Biochemist: The target is a VRR-NUC domain-containing protein from Pseudomonadota: MMTVEKDIEKYLIKRAKEIGALVRKCQWVGHNHCPDRILMLPHMTLWVEVKAPKQKPRAGQQREHERMRQHGQWVTVVASRADVDCLIAKLNDSES

The starting nanobody, numbered sequentially, is: EVQLVESGGGLVQAGGSLRLSCVASGITDFRGWTAWYRQPPGNERDWVATILRALTQYADSVKGRFTVSRDNAKNTLYLQMNSLEPEDTATYYCWDRDRKIWGQGTLVTVSS

Computed backbone of the complex, before any changes:
Amino acid sequence: MMTVEKDIEKYLIKRAKEIGALVRKCQWVGHNHCPDRILMLPHMTLWVEVKAPKQKPRAGQQREHERMRQHGQWVTVVASRADVDCLIAKLNDSES
Amino acid sequence: EVQLVESGGGLVQAGGSLRLSCVASGITDFRGWTAWYRQPPGNERDWVATILRALTQYADSVKGRFTVSRDNAKNTLYLQMNSLEPEDTATYYCWDRDRKIWGQGTLVTVSS
């Protein structure tokens, strides 16, 4: 049975592939709180954390995400199919 | 050759607003990876916000209060700063990642 979080993640993968992204699941070796997915596009790479609706990244994840952003990474959170659609729209606009 | 010139800095009371501008001259494409940094007195230069085409991202310390935007017709990058706090006091710099150039900076002082 697919959880709501896994449904959102599958939708993210589908939509990202439609705009030409290479999508990979990520995990740090020796560290905690790696974002779930990396999306690689010709002009940028972004990291996406997937959460169930109304859930936010835990405090440790928030700290890691901020650290990553401070090092020039794009880190975003999606918690719904609508969030995914919004993200994809922004990525398509960047490609124009 | 591209040059970046920041403006709009000044003295403002806490809770106030300012809009900073970064004008690029000699530009052929000012839609690339550009960012705002700030250097508080006696401290290191800190990242504030980044814009790449339509995508934006903010440091946690300014999220919800600052907005980065771009006017392509004017080759200008903006930083709208609302709900300013004394800790926002710094020299603000515009950065073009692709060209690896900084502007000269504009000073923002927020008084309590």

Structural biologist: Every structure and binding effect here is computed rather than measured.

Biochemist: I'm considering ordering L52→I with L55→R, in CDR2. Does it bind better or worse than the starting design?

Structural biologist: Worse, by prediction, so the start remains the parent. Both leucines lie against target M44 and W74, and L55 also reaches K90 and L91. The variant has no reliable pose. A charge may suit this greasy patch poorly, but neither mutation is tested alone.

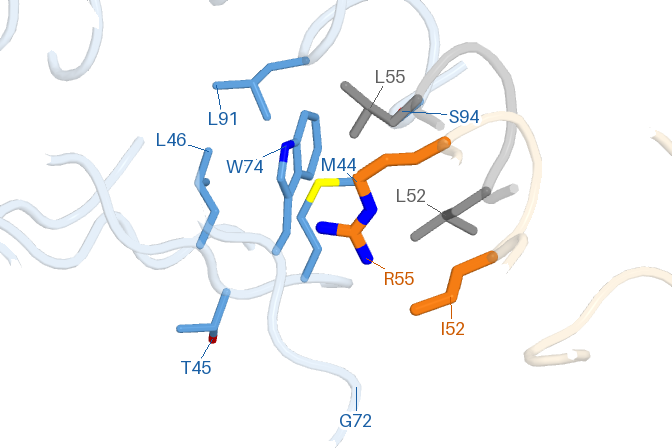
L52→I and L55→R near target M44, W74 and L91, with old side chains gray, new ones orange and target residues blue. Only one of the repeated predictions is pictured each time, with dashes for its possible hydrogen bonds; the description keeps to bonds found in a majority of the models.

Biochemist: Would W33→S, in CDR1, be a gain or a loss?

Structural biologist: Neither is predicted, so the parent stays. Tryptophan rests on target W74, while serine makes no consistent contact. The large ring seems dispensable.

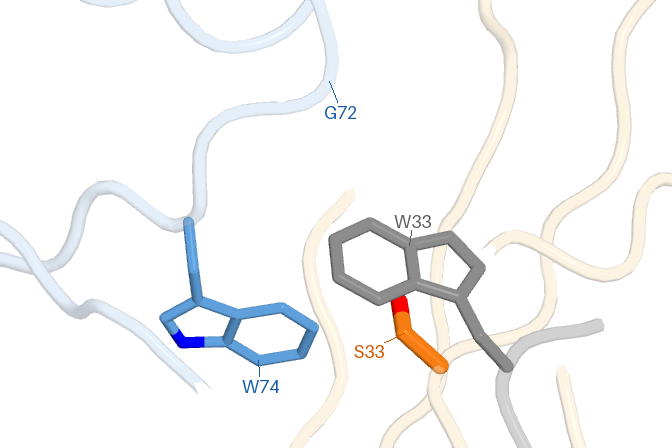
W33→S near target G72 and W74.

Biochemist: Does A54→G compromise binding?

Structural biologist: No, it's expected to match the parent, which we keep. Alanine touches target D93, whereas glycine only grazes K90, and binder R53 loses target S94. Those contacts apparently matter little.

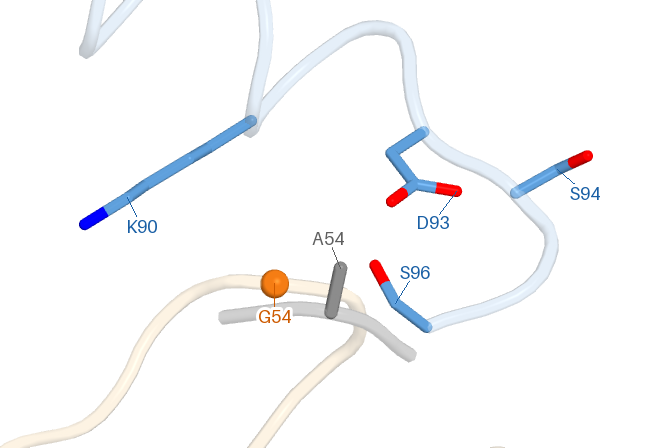
A54→G near target K90, D93 and S94.

Biochemist: Should I expect better or worse from A59→Y?

Structural biologist: Worse; predicted binding drops and the mutation is discarded. Alanine just brushes E66 and Q70 on a target helix. Tyrosine may crowd that spot, though no dependable pose emerges to show it.

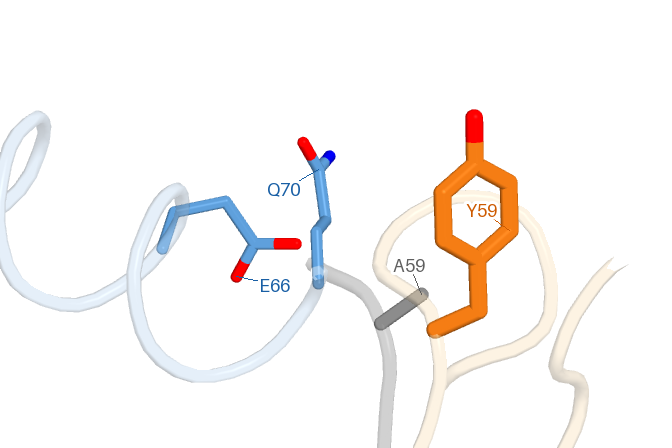
A59→Y beside target E66 and Q70.

Biochemist: Are L52→V, R53→S and Q57→I together a gain or a loss?

Structural biologist: A predicted loss, with no trustworthy pose, so the parent stands. In the parent, L52 contacts target M44 and W74, and R53 contacts S94. Q57 lies against target R69 and W74 and hydrogen-bonds to the backbone of Q73 and V75. Isoleucine's side chain cannot make such bonds, a plausible cause among the three changes.

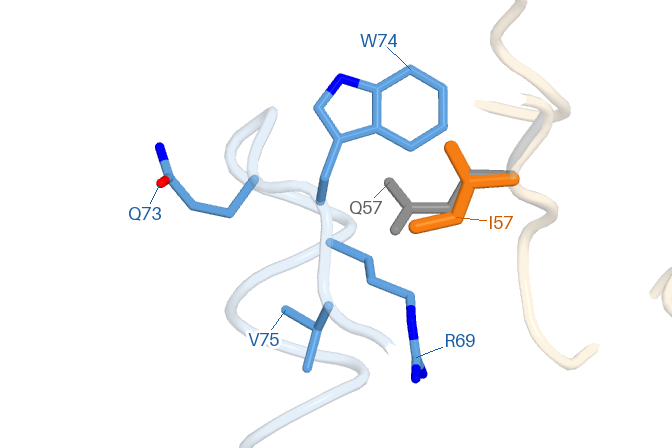
Q57→I, laid onto the earlier design's pose, near target R69, Q73, W74 and V75.

Biochemist: Does L52→Y with A54→R compromise binding?

Structural biologist: No, it's a large predicted improvement and becomes the parent. Tyrosine keeps leucine's contacts with target M44 and W74, offering them a broader, aromatic surface. Position 54 trades target D93 for packing on K90 and a hydrogen bond to the A89 backbone. Either mutation could be responsible.

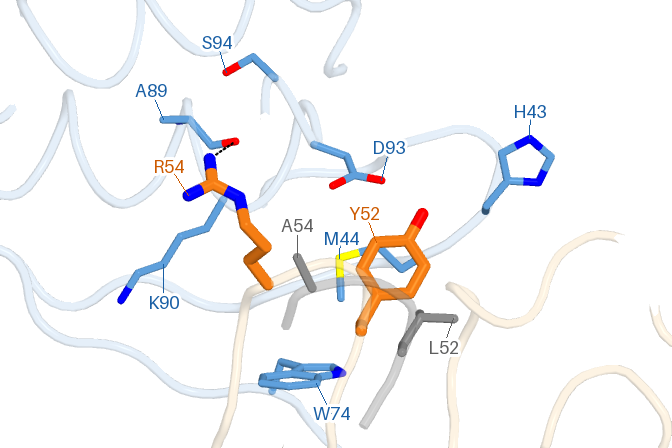
L52→Y and A54→R near target M44, W74, A89 and K90.

Biochemist: If I order L55→Q, does it bind better or worse?

Structural biologist: Far worse in the prediction, so leucine stays. It nestles against target W74, L87 and K90, and with glutamine no convincing pose remains. Alongside the earlier arginine variant, this suggests the site needs a nonpolar side chain.

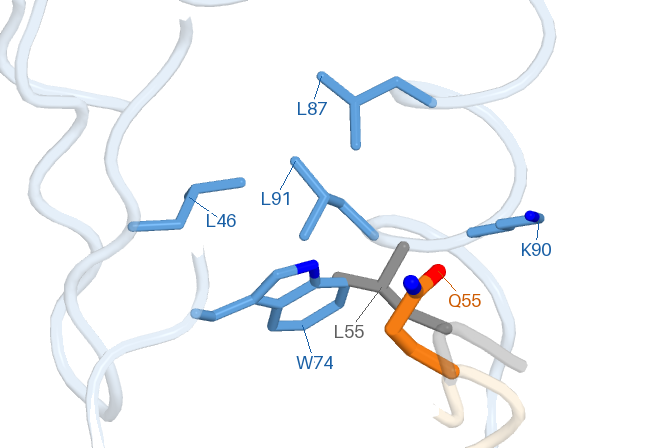
L55→Q near target W74, L87 and K90.

Biochemist: Is W33→E a gain or a loss?

Structural biologist: A computed gain, and we carry it forward. In this parent, tryptophan touches target M44, G72 and W74. Glutamate keeps only W74 but hydrogen-bonds to it. That bond, which serine didn't make, may be worth more than bulk.

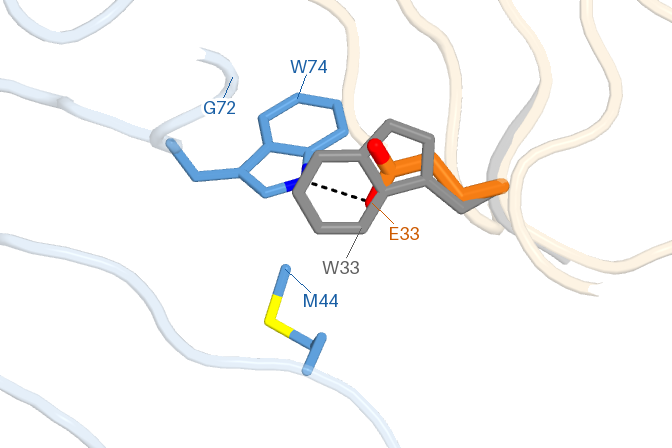
W33→E near target M44, G72 and W74.

Biochemist: Does E33→D with R53→K compromise binding?

Structural biologist: No, the prediction is level, and the parent is unchanged. Aspartate preserves the bond to target W74, so either acid seems to serve. Lysine settles against target L91, D93 and S96, in a region arginine only skims, without evident benefit.

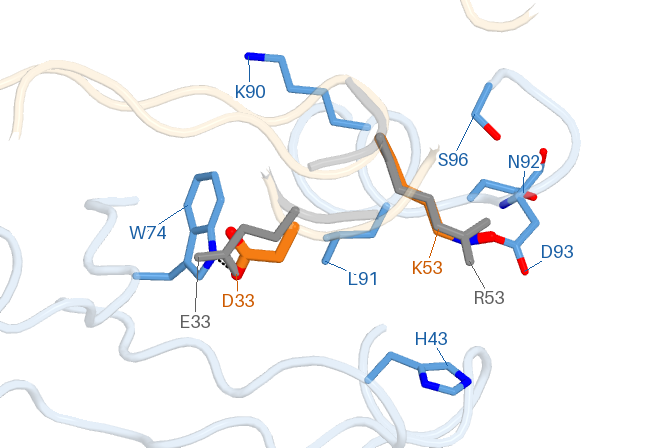
E33→D and R53→K near target W74, L91, D93 and S96.

Biochemist: Is Y58→T with R97→K, in CDR3, better or worse?

Structural biologist: Better; predicted binding improves, making this the parent. Position 58 gives up faint contacts with target E66 and R69, while K97 grazes G72, where arginine had no lasting contact. Binder L55 also packs against target L87. These small shifts don't clearly explain the gain.

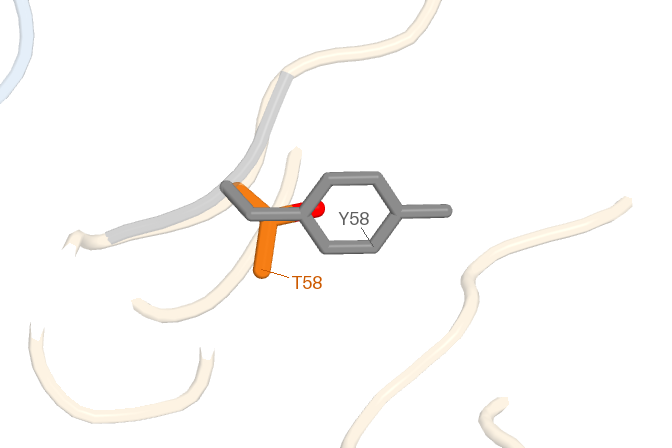
Y58→T, with no target residue close enough to draw.

Biochemist: Would T50→S, R53→D and R54→S be a gain or a loss?

Structural biologist: A loss in the model, so we drop them. S50 still touches target W74. Position 53 shifts its hydrogen bond from the target's L91 backbone to that of S94. Position 54 loses a backbone bond with target K90 and a salt bridge with D93, and binder L55 leaves L87. The loop may sit less well, but no single mutation can be blamed.

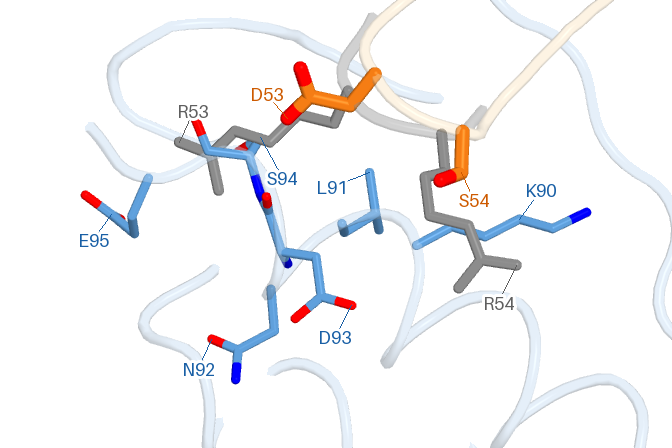
R53→D and R54→S near target K90, L91, D93 and S94.

Biochemist: Does A59→T compromise binding?

Structural biologist: No, it's predicted to match, and alanine stays. Threonine turns glancing contacts with target E66 and Q70 into hydrogen bonds, while binder Y52 loses target H43. Extra hydrogen bonds need not pay, perhaps because they only replace bonds to water.

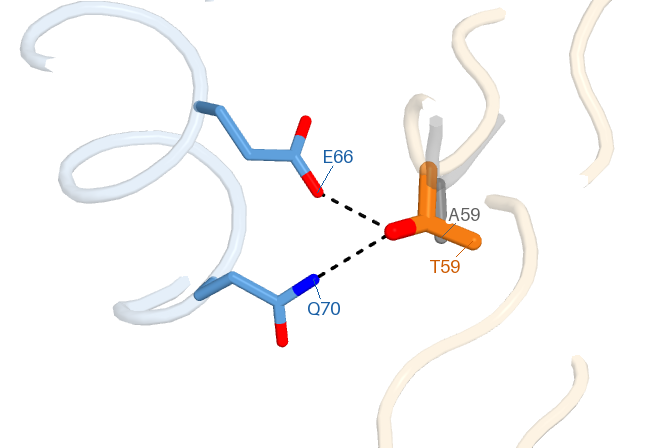
A59→T beside target E66 and Q70.

Biochemist: Would ordering R31→K, in CDR1, get me better or worse binding?

Structural biologist: Neither; it's modelled as about the same and isn't kept. Arginine touches E95 in the target's tail, while lysine barely reaches S94. That contact looks peripheral.

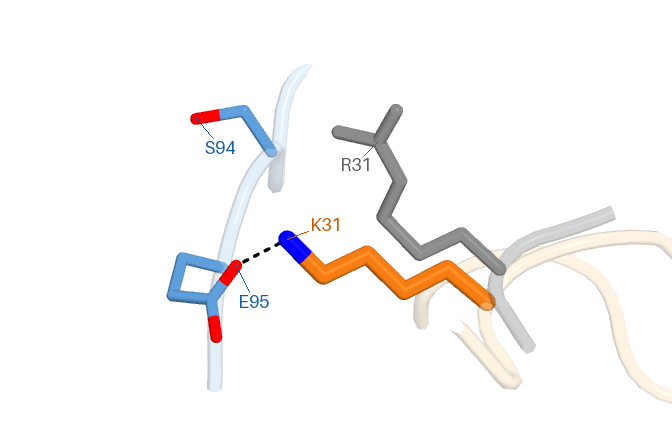
R31→K near target S94 and E95.

Biochemist: Are Y52→F, T56→I and A59→Y a gain or a loss?

Structural biologist: A large predicted loss, so the parent holds. Without the hydroxyl, position 52 keeps target M44 and W74 but loses H43 and L91. Position 56 skims W74 either way. Y59 presses on target E66 and Q70, and binder D60 loses its backbone bond to E66. A59→Y hurt alone earlier, so it's a suspect, and we can't assume the hydroxyl is essential.

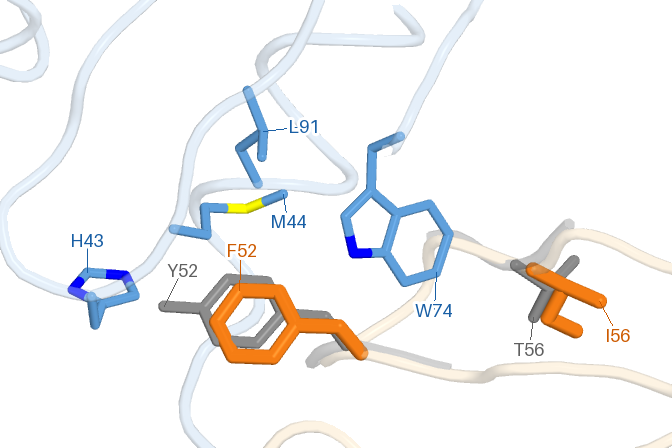
Y52→F and T56→I near target H43, M44, W74 and L91.

Biochemist: Does R54→K compromise binding?

Structural biologist: No, computed binding matches the parent, which we retain. The backbone bond with target K90 persists, and the salt bridge moves from D93 to E95. The particular acidic partner seems unimportant.

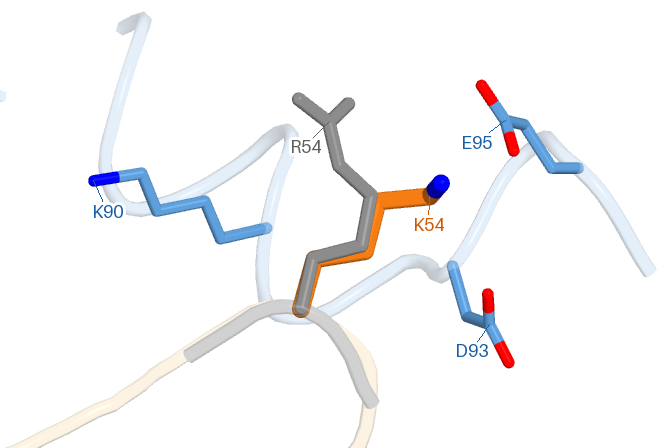
R54→K near target K90, D93 and E95.

Biochemist: And do T34→S, R54→A and T58→A together bind better or worse?

Structural biologist: Better, by prediction, and this becomes the parent. Positions 34 and 58 have no stable target contact before or after. Restoring alanine at 54 removes the salt bridge to target D93 but keeps the packing and backbone bond with K90. The bridge appears dispensable, though the contacts don't explain the improvement.

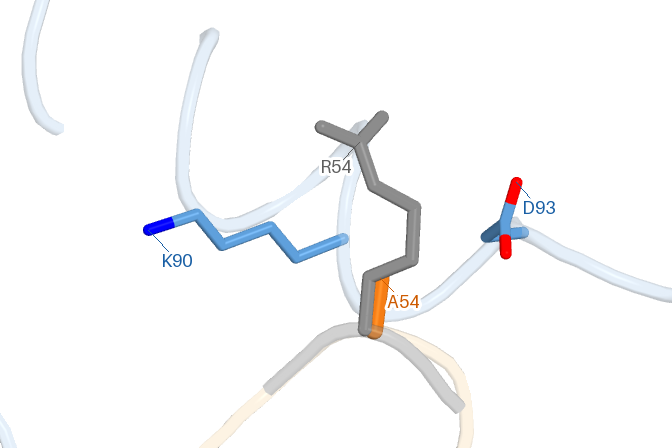
R54→A near target K90 and D93.

Biochemist: Which design is best overall?

Structural biologist: That one, carrying W33→E, T34→S, L52→Y, Y58→A and R97→K. It has a confidently modelled interface and is predicted to bind far better than the start: EVQLVESGGGLVQAGGSLRLSCVASGITDFRGESAWYRQPPGNERDWVATIYRALTQAADSVKGRFTVSRDNAKNTLYLQMNSLEPEDTATYYCWDKDRKIWGQGTLVTVSS

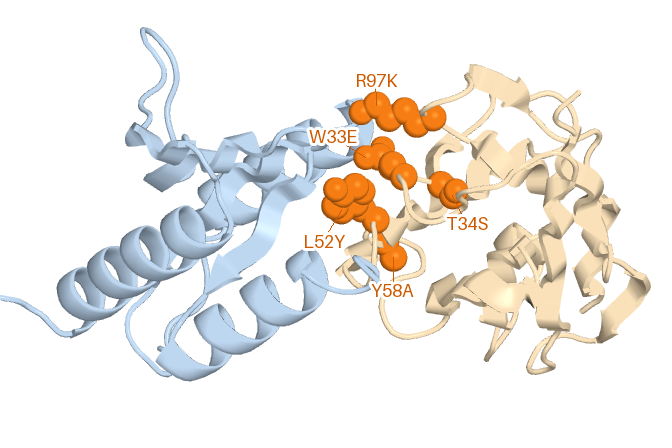
The final complex, with the target pale blue, the binder pale orange and side chains that differ from the start as orange spheres.

Biochemist: What does this target want from a binder?

Structural biologist: The predictions favor surrounding target W74, mainly with CDR2. That means tyrosine at binder position 52, spanning target H43, M44, W74 and L91; leucine at 55, against W74, L87 and K90; and an acid at 33 to hydrogen-bond with W74. Binder T50 adds packing there, and Q57 bonds to the neighboring target backbone.

At the edges, binder R53 bonds to the target's L91 backbone, and position 54 holds K90 through its own backbone, so alanine suffices. Framework W47 and D60 meet the target helix bearing E66, R69 and Q70, though neither is varied.

The predictions argue against polar or charged residues at 55 and against tyrosine at 59, where small side chains fit. Designs with a branched aliphatic replacement at 52, isoleucine at 57 or aspartate at 53 also fare worse, but only alongside other mutations, so those warnings are less certain.